Q: What surface does the binder cover on this carbon monoxide dehydrogenase from the FCB group?
Target, possibly a single domain: MKTQTVFVEQAFVVDLPQSEVWTFLRNPQKLGACIPGVTNVDANADGSFSVLVEITLSLLTARFELLVKILEEDLPSIMVASLRGSDPKSRSVILARNSIGLRETSSGTEVSFSIDASLSGKLAALSGGSVIKLTSRKMARQFAERVKQQLEERTAHVQ
Starting minibinder: DDDDLLPPEDKSKKKQIKKIMDMFKAIAKKNGGISKKVEAEMKPAHRKFIKNNPGAQELVKAFGGNEDGLFDFLLDQVKSQ

In silico complex, binder last:
Amino acid sequence: MKTQTVFVEQAFVVDLPQSEVWTFLRNPQKLGACIPGVTNVDANADGSFSVLVEITLSLLTARFELLVKILEEDLPSIMVASLRGSDPKSRSVILARNSIGLRETSSGTEVSFSIDASLSGKLAALSGGSVIKLTSRKMARQFAERVKQQLEERTAHVQ
Amino acid sequence: DDDDLLPPEDKSKKKQIKKIMDMFKAIAKKNGGISKKVEAEMKPAHRKFIKNNPGAQELVKAFGGNEDGLFDFLLDQVKSQ
Repeated sequence: MKTQTVFVEQAFVVDLPQSEVWTFLRNPQKLGACIPGVTNVDANADGSFSVLVEITLSLLTARFELLVKILEEDLPSIMVASLRGSDPKSRSVILARNSIGLRETSSGTEVSFSIDASLSGKLAALSGGSVIKLTSRKMARQFAERVKQQLEERTAHVQ
Repeated sequence: DDDDLLPPEDKSKKKQIKKIMDMFKAIAKKNGGISKKVEAEMKPAHRKFIKNNPGAQELVKAFGGNEDGLFDFLLDQVKSQ
């Protein structure tokens, strides 16, 4: 069984107080809607949430139901989550650890994302490591852009 | 194009996947859709393509040697398009 790993970082600054950014990031519906390929986000009673994501790797599409659990919170600066899910048709598994860091700067709040992820199984084997890395970087960039856009729309609306 | 950034082996996998899926689409178009009877025509065509193409044999290896599983997976991809 082949396992492909990827690590991605993104960062941006928004002109909002850190507490407001943190409030947005703690909303699973709003944050989850920024995930490329997301089709559903459901909050669970235990504080975890379920995300249905359709991922396309080159010519192949798989649908993952991801369980997202918050592992650490250091309010209002650090949130760490784990993601786990599978696609039975390709016997493929995603595992990821996502970290979000907030830091106040003279220009606003710096938002940093890091994603340490793996894909294993037949989808990984058929797609190849380079396709997985390119797709992962694109998805992470799109996620960061969507989060930034949502935060900036809040700024524009207030003004 | 993202394809130009791929190593040769990843380009080869993409090419073989596309050939198999296009073959399924052509059979489906000839028969006006994908019924169980049409799937029965697709399976021997898939088997013959694998036998005759070393690059496609590498896909079967990547799929754990499960040729029938690869058929089902790629057919499902075509049905969802």

A: It covers a helical stretch of the target from Lys122 to Leu134, the neighboring Leu57 to Thr61 segment, and a loop bearing Lys89 and Ser90. All structures and binding effects here are computed predictions, not laboratory measurements.

Q: The first round puts valine in place of the binder's Lys13, which hydrogen-bonds to the target's Ala125 backbone. What happens?

A: The predicted effect is negative. Valine only grazes the target's Leu126, and its side chain cannot supply that bond.

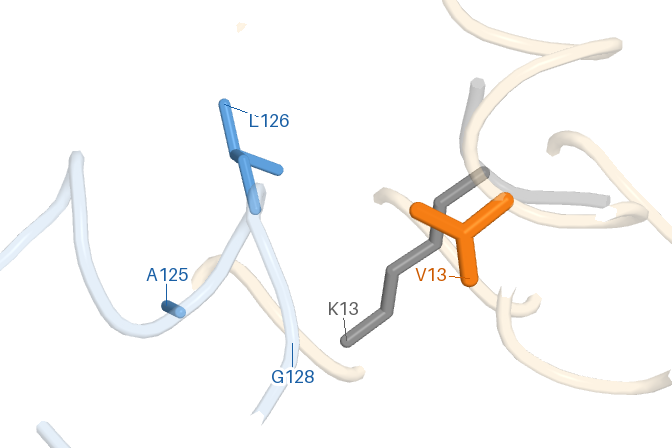
Valine in place of Lys13 near target Ala125 and Leu126, with the old side chain gray, the new one orange and target residues blue. The close-ups each come from a single predicted structure, whose polar contacts are dashed; the text counts only contacts that most of the models share.

Q: What about histidine in place of Phe73, which rests against the target's Leu60, Ser90 and Leu126?

A: It is predicted to impair binding severely, and no reliable pose emerges. A smaller, polar ring probably suits these leucines poorly.

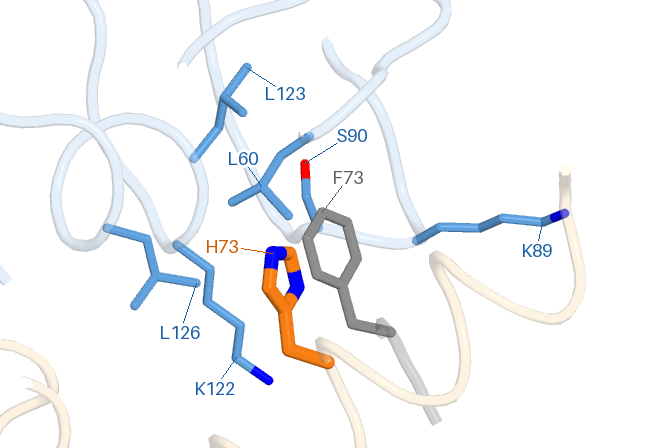
Histidine in place of Phe73, with target Leu60, Ser90 and Leu126.

Q: And proline in place of Asp10, which hydrogen-bonds to the target's Ser130, backbone included?

A: That is a poorer predicted binder. Proline makes no lasting contact, and the binder's Leu6 leaves target Val131. Losing the polar anchor is the likely cost.

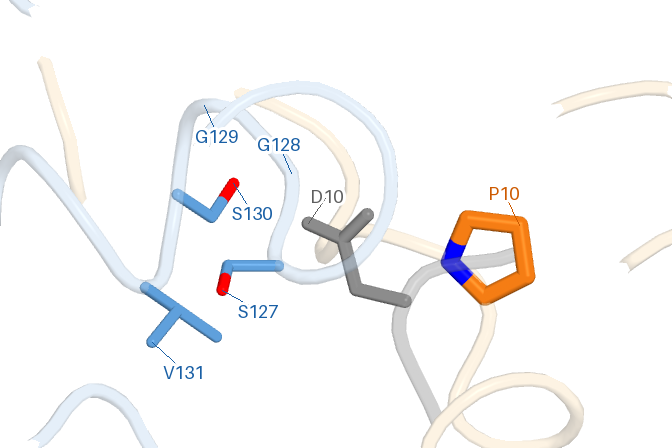
Proline in place of Asp10, with target Ser130 and Val131.

Q: How does phenylalanine fare in place of Lys13, the partner of the target's Ala125 backbone?

A: It comes out behind in the prediction, with an uncertain pose. Like valine, it lacks a side-chain hydrogen-bond donor, which may matter here.

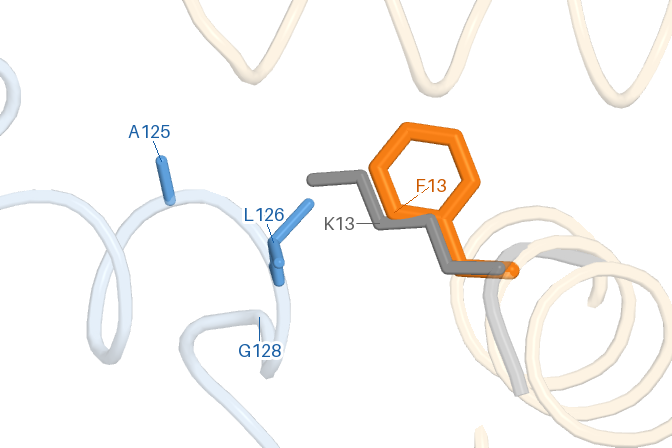
Phenylalanine in place of Lys13, with target Ala125 and Leu126.

Q: Suppose tryptophan in place of Lys13 joins threonine in place of Phe73, changing the residues against the target's Ala125 and its Leu60, Ser90 and Leu126?

A: The pair is predicted to destabilize the complex greatly, leaving no dependable pose. Losing the large nonpolar ring could explain it, but the mutations cannot be separated.

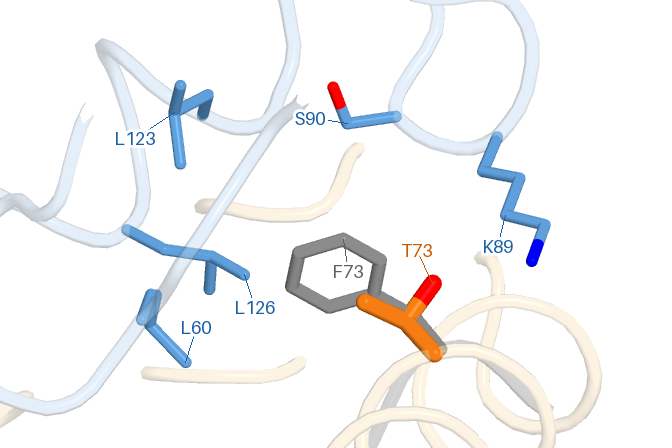
Threonine in place of Phe73, overlaid on the earlier design's pose, with target Leu60 and Leu126.

Q: Next come serine in place of Pro7, a loop residue against target Ser130, and glutamine in place of Lys14, on the first helix against target Leu59. The result?

A: This comes out far ahead in the prediction and becomes the running best. Ser7 hydrogen-bonds through its backbone to target Ser130. Gln14 hydrogen-bonds to the target's Ser58 and its Leu126 and Ser127 backbones, and touches Val131. The binder's Leu6 also reaches target Leu134, and Asp10 bonds to the target's Gly129 backbone. This richer polar network plausibly explains the gain, though neither mutation can be credited alone.

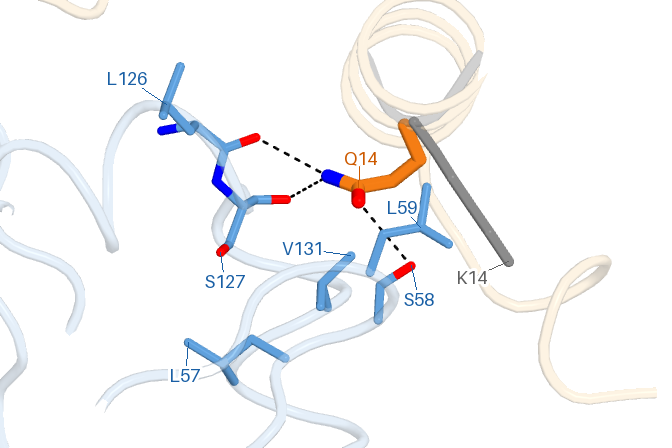
Glutamine in place of Lys14, with target Ser58, Leu126 and Ser127.

Q: On that design, what follows from aspartate in place of Leu5, which touches target Leu134, plus phenylalanine in place of Lys13, bonded to target Ala125?

A: Predicted binding is about the same, so neither is kept. Asp5 forms a salt bridge with target Arg137, and Phe13 lies against target Leu126. Either the salt bridge or the altered background may offset phenylalanine's earlier cost.

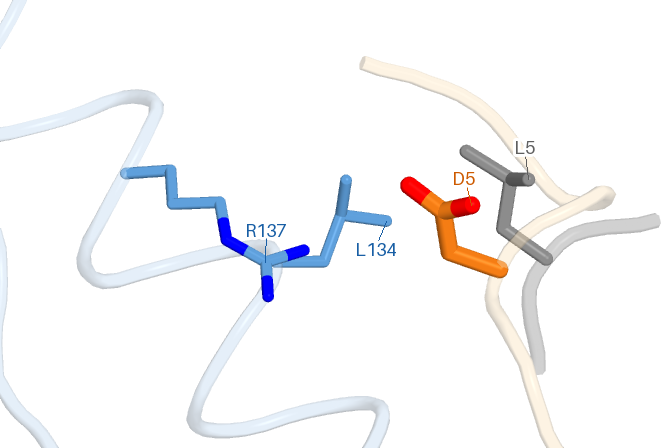
Aspartate in place of Leu5, with target Leu134 and Arg137.

Q: What of serine in place of Asp2 and arginine in place of Met21, residues that just brush the target's Leu134 and Leu59, respectively?

A: Together they are predicted to impair binding. Ser2 settles against Leu134 and Arg21 bonds to the Leu59 backbone, but the binder's Ile17 loses target Leu126. That nonpolar contact may be worth more than the additions.

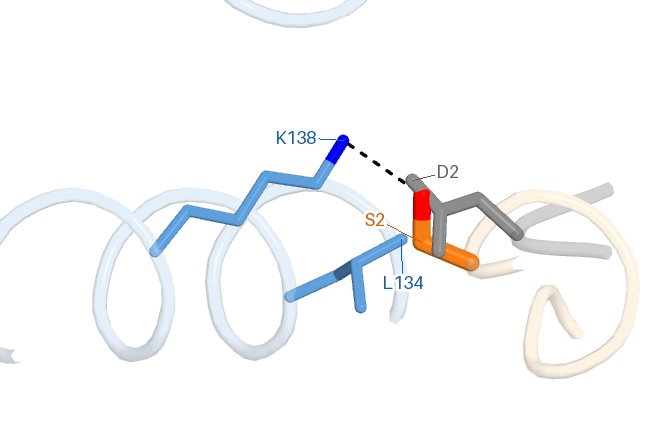
Serine in place of Asp2, with target Leu134 and Lys138.

Q: Consider valine in place of Leu5, against target Leu134, with asparagine in place of Asp10, which touches target Gly128 and bonds to Gly129 and Ser130. How do they fare?

A: The predicted effect is strongly negative. Val5 only skims Ser130, and Asn10 bonds to Ser130 but loses the backbone bonds. The binder's Asp4 gains a salt bridge with target Arg137, while Ser7 loses its bond and Gln14 its packing against target Ser58. A charged carboxylate may suit those backbone NH groups better, although valine could contribute to the drop.

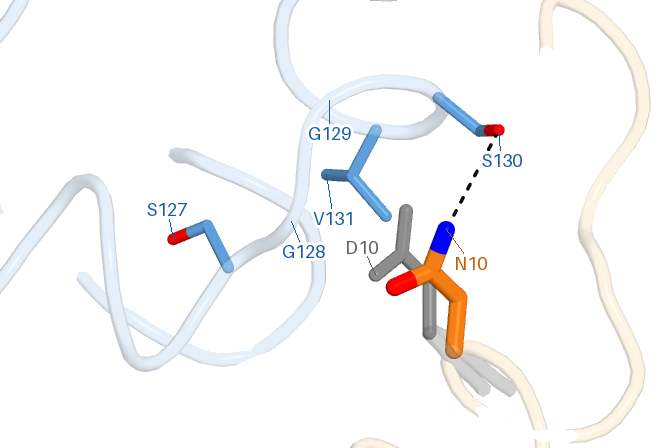
Asparagine in place of Asp10, with target Gly128, Gly129 and Ser130.

Q: And aspartate in place of Leu6, which nestles against the target's Ser130, Val131 and Leu134?

A: It is predicted to destabilize the complex. Asp6 finds no stable partner, and the same Ser7 and Gln14 contacts disappear. A charge seems ill suited to this largely nonpolar patch.

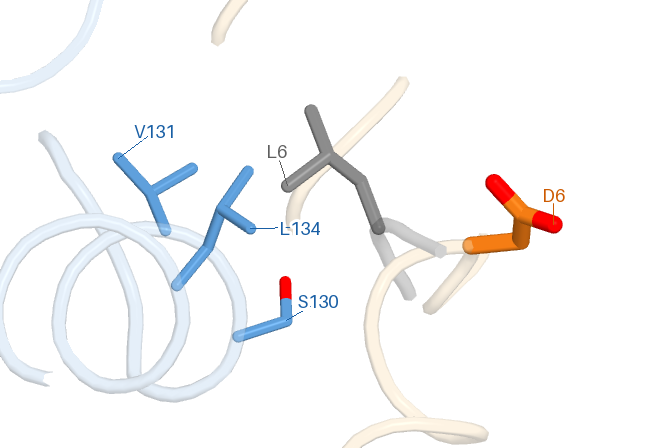
Aspartate in place of Leu6, with target Val131 and Leu134.

Q: What about tyrosine in place of that Leu6, plus methionine in place of Ile17, which touches the target's Leu59, Leu60 and Leu126?

A: The prediction hardly moves, and the running best stands. Tyr6 covers the target's Ser58, Val131 and Leu134, while Met17 keeps Leu60 and Leu126. The binder's Gln14 loses its Leu126 bond, and Lys18 leaves target Leu59. Retained nonpolar packing probably preserves the fit.

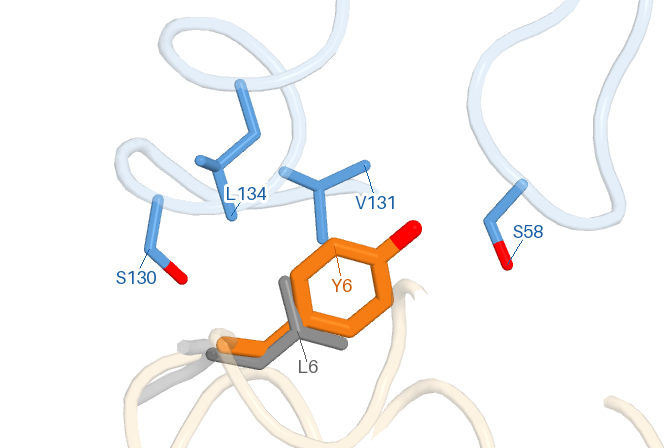
Tyrosine in place of Leu6, with target Ser58, Val131 and Leu134.

Q: The third helix now gets leucine in place of Phe63, which touches target Lys122 and Leu126 and bonds through its backbone to Lys122. What happens?

A: This is predicted to improve binding and becomes the running best. Leu63 touches both residues but lacks the hydrogen bond. The contacts do not explain the gain; the smaller side chain may simply fit better.

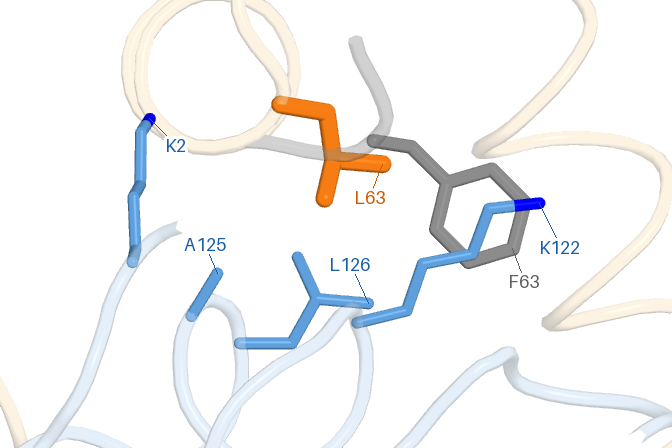
Leucine in place of Phe63, with target Lys122 and Leu126.

Q: From there, what of arginine in place of Gln14, bonded to the target's Ser58, Leu126 and Ser127, with isoleucine in place of Leu74, which grazes target Leu60?

A: The predicted effect is neutral, and neither is carried forward. Arg14 rests on the target's Ser58 and Leu59 without glutamine's bonds, Ile74 has no consistent contact, and the binder's Ile17 leaves Leu59. Those bonds therefore appear dispensable in this combination.

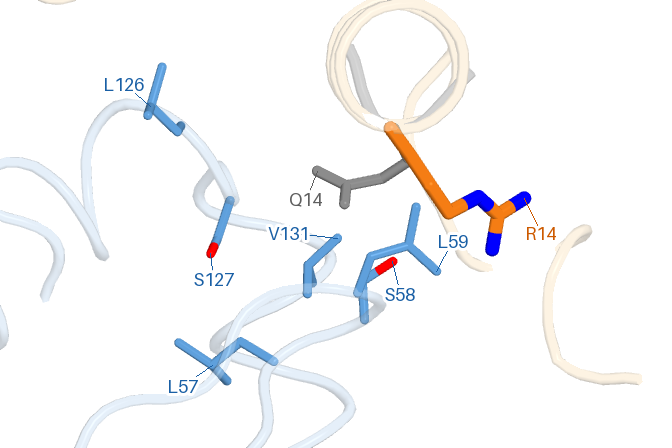
Arginine in place of Gln14, with target Ser58, Leu59 and Ser127.

Q: How about leucine in place of Asp10, bonded to target Gly129 and Ser130, with tyrosine in place of Lys61, which has no regular target contact?

A: That is a much poorer predicted binder. Leu10 touches target Val131, and Tyr61 remains unengaged. The binder's Leu6 loses Ser130 and Val131, and Ser7 loses its bond. Removing aspartate is the likelier cause, given the other mutations there.

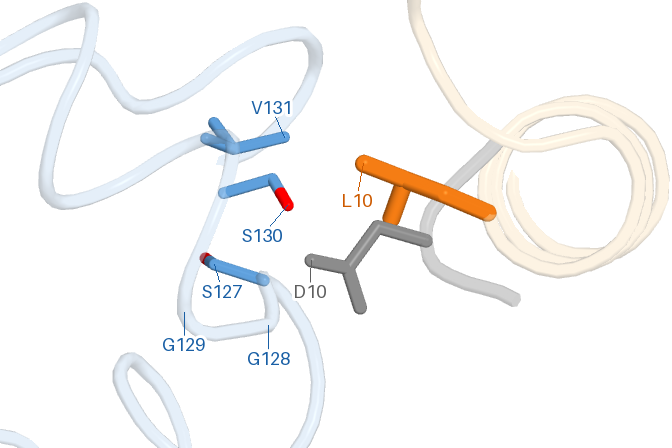
Leucine in place of Asp10, with target Gly129, Ser130 and Val131.

Q: And isoleucine in place of Leu6, against target Ser130, Val131 and Leu134, with leucine in place of Gln81, which brushes target Leu59?

A: Predicted binding is essentially level, so the running best stays. Ile6 keeps Val131 and Leu134, Leu81 has no lasting contact, and the binder's Gln14 leaves Val131. Position 6 again seems to accept another hydrophobic shape.

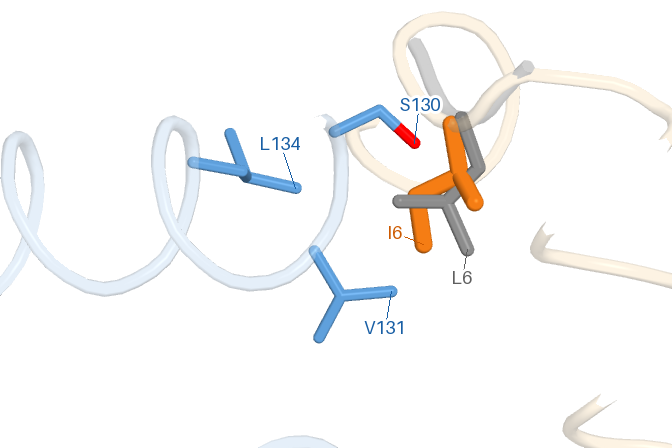
Isoleucine in place of Leu6, with target Val131 and Leu134.

Q: What does glutamate do in place of Lys18, which lies against target Leu59?

A: It makes little predicted difference and is not kept. Glu18 still touches Leu59, and the binder's Asp76 gains packing against target Lys89. The contact probably uses the side chain's carbon stem, making charge unimportant.

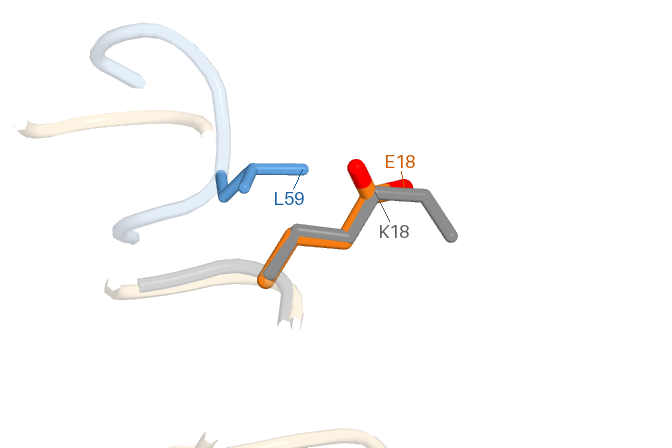
Glutamate in place of Lys18, with target Leu59.

Q: Which design is best overall?

A: The one carrying Ser7, Gln14 and Leu63, a far better predicted binder than the start, with a confidently modelled interface.
Its sequence: DDDDLLSPEDKSKQKQIKKIMDMFKAIAKKNGGISKKVEAEMKPAHRKFIKNNPGAQELVKALGGNEDGLFDFLLDQVKSQ

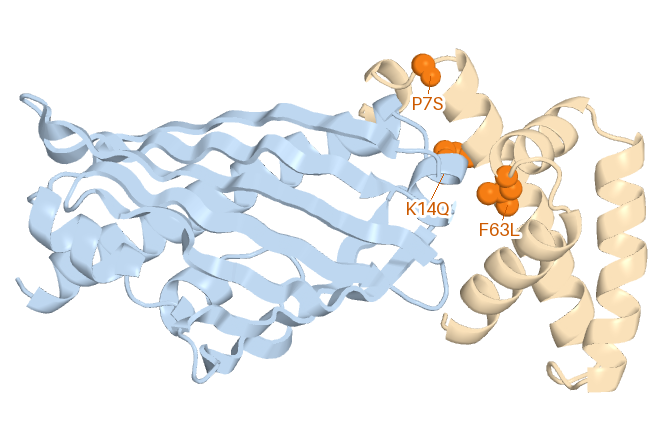
The final complex, target pale blue and binder pale orange, with side chains that differ from the start as orange spheres.

Q: So what does this target want from a binder?

A: The predictions favor nonpolar cover around the target's Leu60 and Leu126, supplied by the binder's Phe73, Ile17, Leu59, Leu63 and Leu70. Position 63 does better with leucine than phenylalanine, and position 6 needs a hydrophobic side chain against target Val131 and Leu134.

They also favor the binder's Asp10 bonding to target Gly129 and Ser130, supported by Ser7 and Gln14 together. Lysine is a reasonable choice at 13, while position 18 tolerates either charge. The binder's Asp76 and Gln77 pair with target Lys89 and Thr61, though their importance is untested.

The predictions argue against replacing Asp10, putting smaller polar residues at 73, or placing a negative charge at 6.